User: The target is phosphoglycolate phosphatase.

Target sequence: MTNKRIKNIIFDFDGVILDSVPIKTEAYRRLFKNYDNELIEKLVNYHELNGGISRYKKIEYFFKKILKQKVTEQEVFTYANKYSEITKEELIKEKYIIQDAFNFIKENYKKYNIHIASGADENDLKYICDKLNLTRYFLTINGSPKEKKEIIKNILENNSYKKDETILIGDSINDYEASVSNQIEFYGFNNIKLQKFKYVKSFKTLNNLIL

Starting minibinder sequence: GGGDDDKEESVRNQIKAYGILIPHVKEFKANGKDPDSKKDMDDLKAAFRKDAKAAGLDEFLIDYVEDKAHIVVSMFLNDPNTTKQDVVDFLVIR

Modelled complex:
């Protein structure tokens, strides 16, 4: 019987490392403040159920499905840039760091190979990590437009990681799917619906399972 | 408050769409199909789409649910106790 110890930990960012979901939700409300609140709330519901999906797809969904209007790629890009302007200044505040996850990462980043795989825009993500002094704890920081399951595949292949030594920690069902697609263990965090899976209630106990 | 007619209809149509998808996912699992096979996944999606069109579901809803097929497959392949309610709880937009 093989006794496999975890060596590699892939983290989602939003809702795991940074308490950013309410800020991102409010950013959609601000981005589309000139539309009826009923329409905005349909987008908010979509956004909250589709963690890990890029803002480009969420903006496109708003126009095409909710408003039933055509939208060009350039218009989506313009809204995506405004979304970044709304979120960047707030998301670099240290008070949003999820201390439980961060303390584990800070104490263990030399012991484990730690990476970020996020649906967030990669440039925004790297900027936020730099401003919060988080970058040095991660071997790579990866975001959209590349899909999360492809990001994870690339992390595994580029580093020759063993799947049974690698875990993904995330707060959405899209994280679960990405882990299944790559045949690595998933641990839910910060989302009561994920408690039907393996689940991190506190990162203080996770270290005992991994070394 | 009382009845939110448009929200209730949207939710009912989504539940109907997943209700059409799930039997195909169960057959996919039972037949040992491979979620990493493009052909196996395309066959699953085509079977779903055919039945969803026959049920009169709107094309954008069909596209949306088809795009979630890989998540539903993952749920049923990795947890034998997965239910339709689990799919609804995770994937239906309210």
């Amino acid at each position: 019987m093989t006794n496999k110890r975890i060596k590699n930990i892939i983290f989602d960012f939003d809702g795991v490392i940074l308490d950013s979901v309410p800020i991102k939700t409010e950013a959609y409300r601000r981005l589309f403040k000139n539309y009826d609140n009923e329409l905005i709330e349909k987008l908010v519901n979509y956004h909250e159920l589709n963690g890990g999906i890029s803002r480009y797809k969420k903006i496109e969904y708003f126009f095409k499905k909710i408003l039933k209007q055509k939208v060009t790629e350039q218009e989506v890009f313009t809204y995506a840039n405004k979304y970044s302007e709304i979120t960047k200044e707030e998301l670099i505040k240290e008070k949003y760091i999820i201390q439980d996850a961060f303390n584990f990462i800070k104490e263990n980043y030399k012991k484990y190979n730690i990476h970020i795989a996020s649906g967030a825009d990669e440039n925004d993500l790297k900027y936020i990590c730099d401003k919060l002094n988080l970058t040095r704890y991660f071997l790579t920081i990866n975001g959209s437009p590349k899909e999360k399951k492809e990001i994870i595949k690339n992390i595994l292949e580029n580093n020759s990681y063993k799947k049974d030594e690698t875990i993904l920690i995330g707060d959405s069902i899209n994280d679960y799917e990405a882990s299944v697609s790559n045949q690595i263990e998933f641990y839910g965090f910060n989302n009561i619906k994920l408690q039907k899976f393996k689940y991190v209630k506190s990162f203080k106990t996770l270290n005992n399972l991994i070394l | 408050g009382g009845g939110d007619d448009d929200k209730e209809e949207s939710v009912r149509n989504q539940i109907k769409a997943y209700g059409i998808l799930i039997p195909h996912v169960k057959e996919f699992k039972a037949n040992g199909k491979d979620p990493d096979s493009k052909k196996d996944m395309d066959d699953l999606k085509a079977a779903f789409r055919k039945d969803a069109k026959a049920a009169g579901l709107d094309e954008f809803l069909i596209d949306y649910v088809e795009d979630k097929a890989h998540i539903v497959v993952s749920m049923f392949l990795n947890d034998p106790n997965t239910t339709k309610q689990d799919v609804v709880d995770f994937l239906v937009i309210r």

Advisor: All structures and binding changes here come from a computational model's assessment of predicted interfaces, not from measurement.

User: Phe60, in the binder's third helix, rests against the target's Tyr61 and Lys65. Does alanine in place of Phe60 strengthen binding?

Advisor: No, predicted binding gets weaker, so the starting design remains the parent. The model cannot place this variant reliably on the target. A methyl group is probably too small to cover the surface that the ring does.

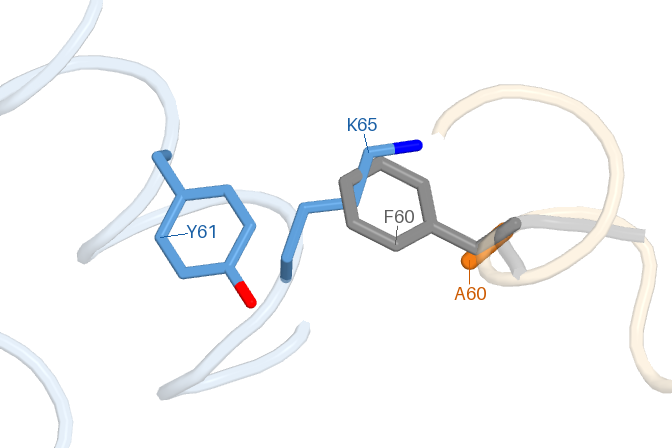
Alanine (orange) in place of the binder's Phe60 (gray), with the target's Tyr61 and Lys65 in blue. Throughout, dashed lines are the polar contacts of just the one model drawn; only those that persist from model to model count as bonds in the text.

User: Lys68, in the same binder helix, hydrogen-bonds to the target's Asn50. Does threonine in place of Lys68 compromise binding?

Advisor: No, it's a predicted improvement, and this variant becomes the parent. Thr68 has no lasting contact with the target, so the contacts don't explain the gain, though the hydrogen bond appears dispensable.

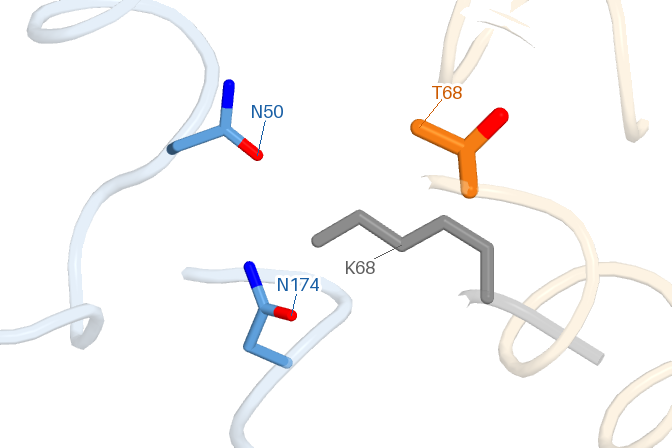
Threonine in place of Lys68, with the target's Asn50 and Asn174.

User: Asp86, in the binder's fourth helix, lies against the target's Lys196 and forms a salt bridge with it. With threonine in place of Asp86, how does the variant compare with the parent?

Advisor: It is predicted to bind far worse, and Asp86 stays. No reliable bound arrangement emerges. The lost charge may contribute, but so may threonine's shape, which branches close to the backbone and tends to suit helices poorly.

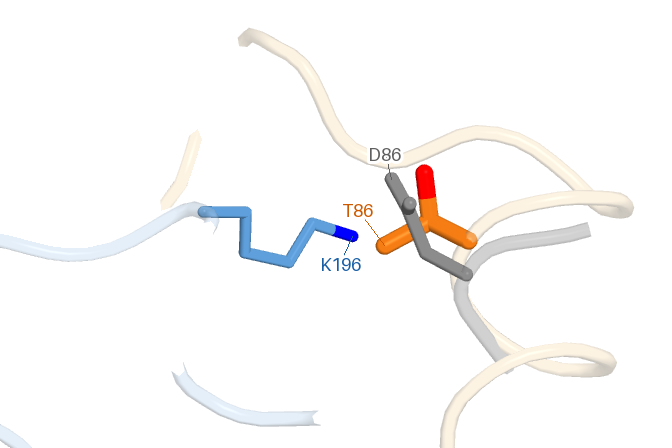
Threonine in place of Asp86, with the target's Lys196.

User: Phe90, also in the fourth helix, touches the target's Ile173, Lys193, Leu194, Lys196 and Phe197. What happens to affinity with isoleucine in place of Phe90?

Advisor: Predicted affinity rises, and the mutation is carried forward. Ile90 keeps the hydrophobic contacts with Ile173 and Phe197. Elsewhere, the binder's Asn78 gains a hydrogen bond to the target's Tyr176, while its Asp79 loses a salt bridge to Lys196 and its Asp89 a backbone hydrogen bond to Lys193. The smaller side chain may let the binder settle differently against the target.

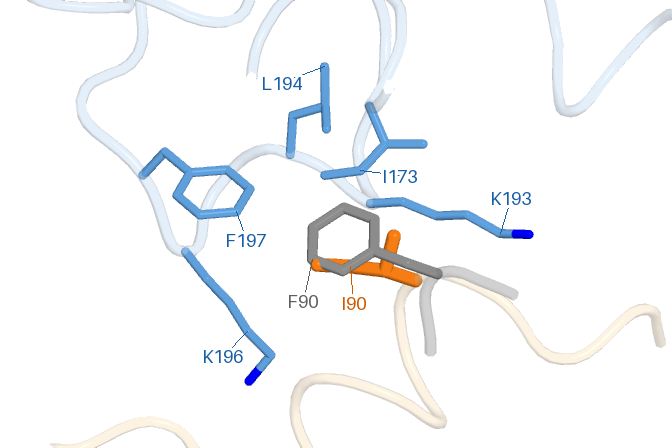
Isoleucine in place of Phe90, with the target's Ile173, Lys193, Leu194, Lys196 and Phe197.

User: Ser74, in the binder's third helix, touches the target's Glu177. Does leucine in place of Ser74 strengthen binding?

Advisor: Yes, it strengthens modelled binding, giving a new parent. Leu74 reaches Val180 as well as Glu177. The binder's Ile71, Met75 and Leu91 also gain contacts with the target's Glu177, Tyr176 and Ile173, respectively. Leucine favors helices and probably fills nonpolar space that serine leaves open.

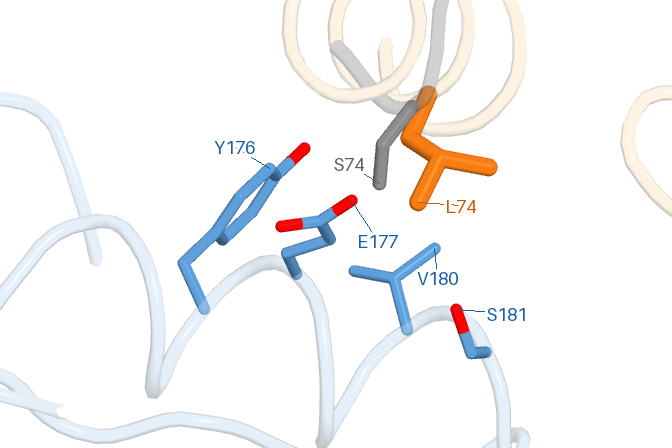
Leucine in place of Ser74, with the target's Tyr176, Glu177, Val180 and Ser181.

User: A turn further along, the binder's Asn78 sits against the target's Val180. Does glutamine in place of Asn78 compromise binding?

Advisor: No, it matches the parent in the predictions, and Asn78 is retained. Gln78 still touches Val180, and the binder's Phe60 picks up the target's Ile66. The longer amide seems to do much the same job.

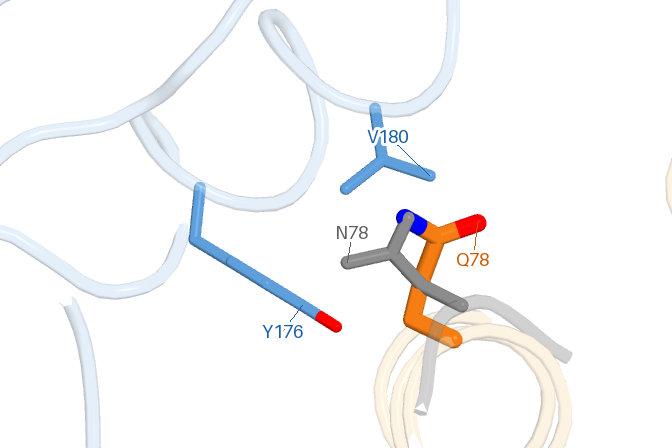
Glutamine in place of Asn78, with the target's Tyr176 and Val180.

User: Asp63, in the binder's third helix, only grazes the target's Lys65 and Lys68. With glutamate in place of Asp63, how does the variant compare?

Advisor: It is expected to bind comparably, so the parent is unchanged. Glu63 forms a salt bridge with the target's Lys68, and Phe60 again meets Ile66, but the binder's Val92 loses a backbone hydrogen bond to the target's Lys193. These changes may cancel, or the salt bridge may be worth little.

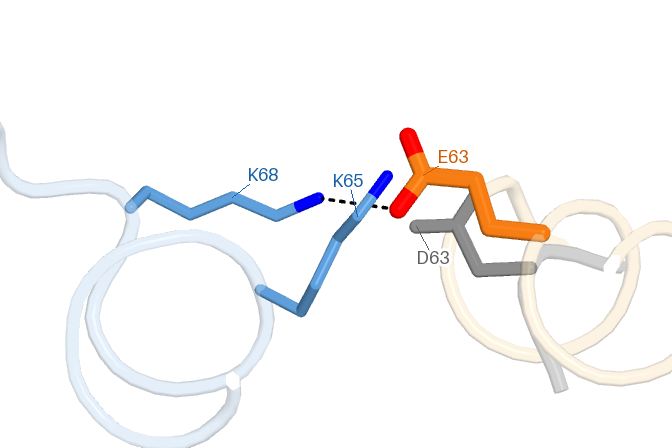
Glutamate in place of Asp63, with the target's Lys65 and Lys68.

User: Ile71, in the same binder helix, nestles against the target's Ile173 and Glu177. What happens to affinity with tryptophan in place of Ile71?

Advisor: Computed affinity falls, and Ile71 stays. Trp71 keeps those partners, reaches the target's Leu49 and Asn174, and hydrogen-bonds to Glu177. The binder's Leu74 gains a backbone hydrogen bond to Tyr176, while Val92 loses its bond to Lys193. Despite the added contacts, the bulky ring may push the binder into a poorer fit.

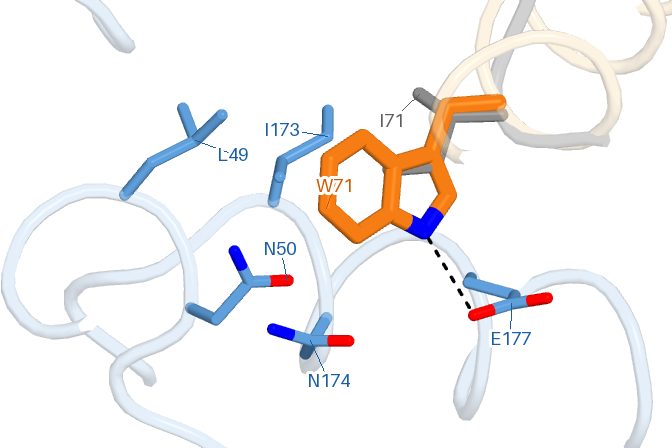
Tryptophan in place of Ile71, with the target's Leu49, Asn50, Ile173, Asn174 and Glu177.

User: Back at the binder's Asn78, which touches the target's Val180, does isoleucine in place of Asn78 strengthen binding?

Advisor: No, binding is predicted to weaken, and the mutation is dropped. Ile78 touches Val180 and Phe60 gains Ile66, just as with glutamine, so these contacts don't explain the difference. The position may prefer a polar amide able to hydrogen-bond with water or the target's Tyr176.

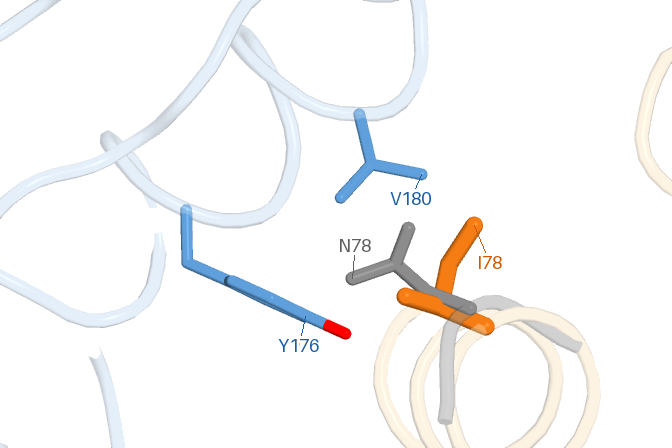
Isoleucine in place of Asn78, with the target's Tyr176 and Val180.

User: The binder's Ile90 contacts the target's Ile173 and Phe197. Does leucine in place of Ile90 compromise binding?

Advisor: Yes, it compromises predicted binding, so Ile90 remains. Leu90 keeps those partners and adds Lys193, but the binder's Ile93 loses touch with the target's Asn45. Since the two side chains are isomers, the branch position probably matters to the fit.

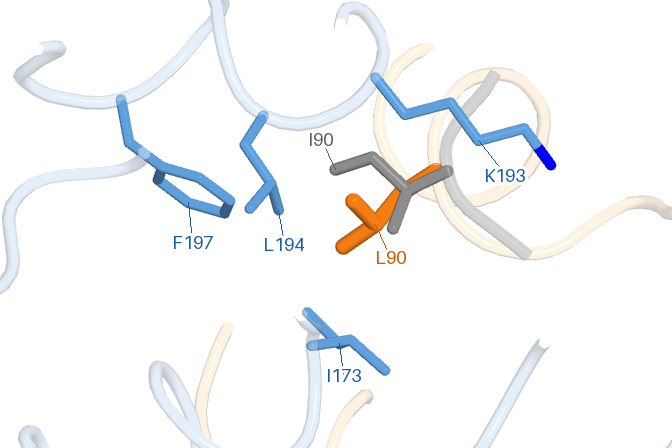
Leucine in place of Ile90, with the target's Ile173, Lys193, Leu194 and Phe197.

User: With methionine in place of Ile90, at that same spot against Ile173 and Phe197, how does the variant compare with the parent?

Advisor: It binds far worse in the model and is set aside. Met90 touches the target's Ile173, Lys193, Leu194, Lys196 and Phe197, as phenylalanine does. Wider reach appears not to help here, and holding methionine's flexible chain still may carry an extra cost.

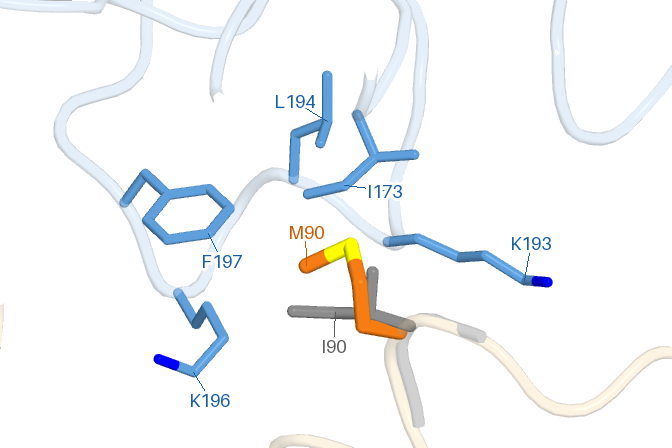
Methionine in place of Ile90, with the target's Ile173, Lys193, Leu194, Lys196 and Phe197.

User: The parent still has Asp63, just brushing the target's Lys65 and Lys68. What happens to affinity with tryptophan in place of Asp63?

Advisor: Predicted affinity holds steady, and Asp63 is kept. Trp63 lies against the target's Tyr61 and Lys65, while Val92 loses its backbone hydrogen bond to Lys193. With glutamate also neutral, this position seems tolerant but offers little gain.

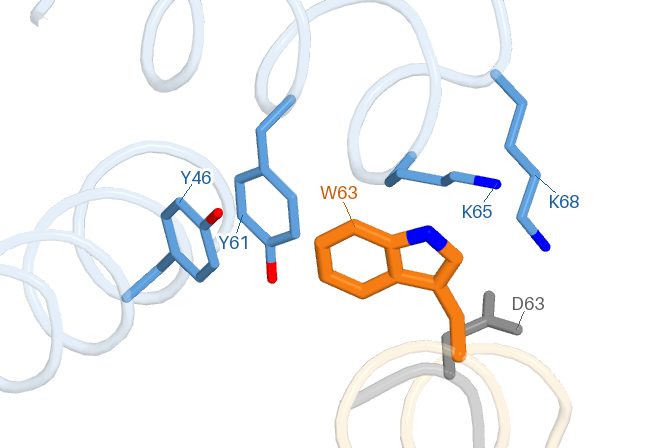
Tryptophan in place of Asp63, with the target's Tyr46, Tyr61, Lys65 and Lys68.

User: Tyr64, in the binder's third helix, leans on the target's Leu49. Does glutamine in place of Tyr64 strengthen binding?

Advisor: Yes, computed binding strengthens, and this variant becomes the parent. Gln64 makes no consistent contact with the target, but the binder's Phe60 gains the target's Ile66. That contact also appears in variants that don't improve, so it cannot explain the result alone. Removing the ring may let the helix sit more comfortably.

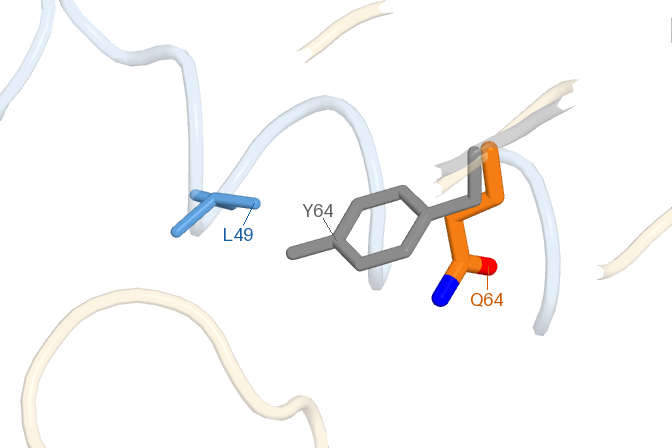
Glutamine in place of Tyr64, with the target's Leu49.

User: His70, in the same binder helix, rests on the target's Glu177 and hydrogen-bonds to it. Does lysine in place of His70 compromise binding?

Advisor: Yes, it is predicted to, and His70 stays. Lys70 loses the Glu177 interactions and sits near the target's Lys149. The lost hydrogen bond and repulsion between positive charges are both plausible causes.

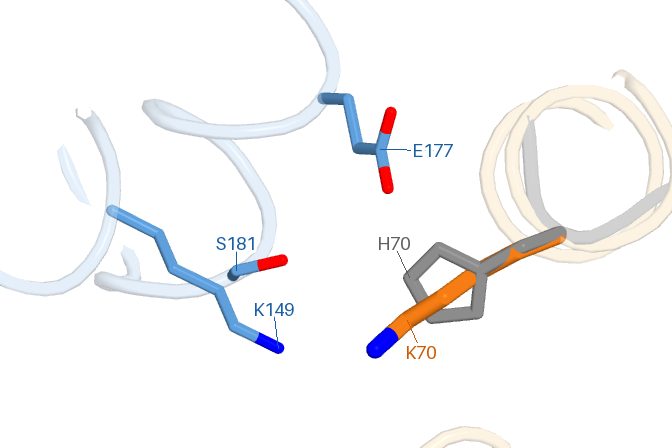
Lysine in place of His70, with the target's Lys149, Glu177 and Ser181.

User: Asp5, in the binder's first helix, has no stable contact with the target. With glutamate in place of Asp5, how does the variant compare?

Advisor: It is predicted to bind comparably, and the parent stands. Glu5 doesn't engage the target either, and a conservative change away from the interface probably matters little.

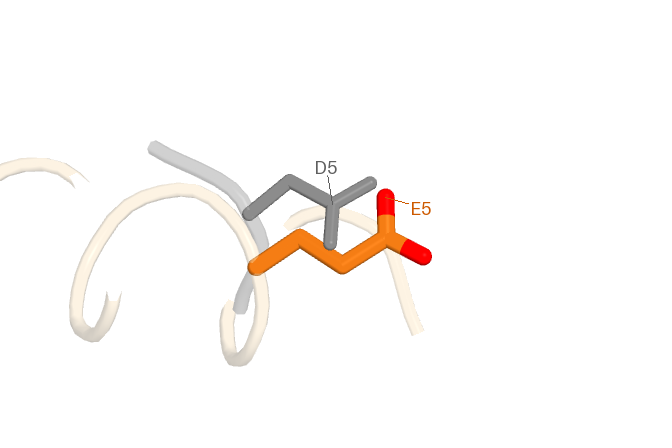
Glutamate in place of Asp5, with no target residue near enough to show.

User: The binder's Asp86 still lies against the target's Lys196 in a salt bridge. What happens to affinity with asparagine in place of Asp86?

Advisor: Modelled affinity holds steady, and Asp86 is retained. Asn86 still touches Lys196 without the salt bridge, so the charge seems dispensable. Threonine's large loss may therefore reflect its shape, although that mutation is made in an earlier parent.

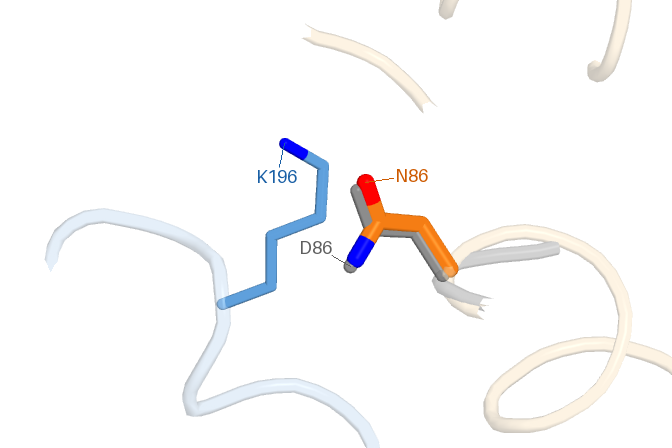
Asparagine in place of Asp86, with the target's Lys196.

User: Which design ranks best overall?

Advisor: The best has threonine in place of Lys68, isoleucine in place of Phe90, leucine in place of Ser74 and glutamine in place of Tyr64. It is predicted to bind far better than the start, with a confidently modelled interface.

Final sequence: GGGDDDKEESVRNQIKAYGILIPHVKEFKANGKDPDSKKDMDDLKAAFRKDAKAAGLDEFLIDQVEDTAHIVVLMFLNDPNTTKQDVVDILVIR

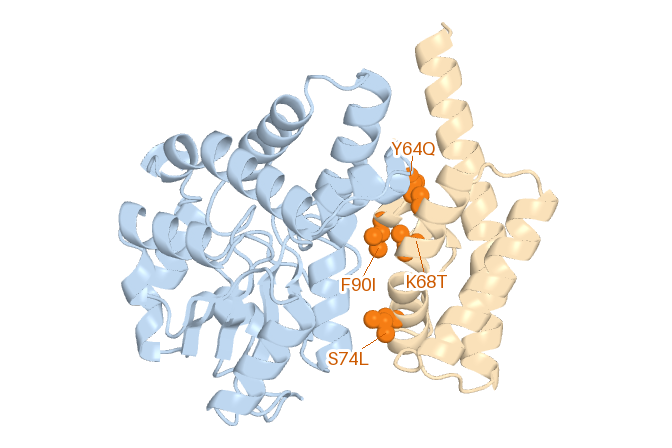
The final complex, with the target pale blue, the binder pale orange and the side chains that differ from the start as orange spheres.

User: What does this target want from a binder?

Advisor: The predictions favor well-fitted aliphatic side chains on the binder's third and fourth helices: Ile71 against the target's Ile173 and Glu177, Leu74 against Glu177 and Val180, and Ile90 against Ile173 and Phe197. They also favor a ring over alanine at binder position 60, where phenylalanine ends up against the target's Lys42 and Ile66.

Around these, they favor polar binder residues: histidine at 70 to hydrogen-bond with the target's Glu177, an amide at 78 beside Tyr176 and Val180, and aspartate or asparagine at 86 against Lys196. Glutamine at 64 and threonine at 68 are preferred even without steady contacts, while positions 5 and 63 tolerate the changes tried.

They disfavor tryptophan at 71, isoleucine at 78, threonine at 86, and lysine at 70 near the target's Lys149. At 90, phenylalanine, leucine and methionine all touch more of the target yet rank below isoleucine, which suggests choosing side chains for fit ahead of reach.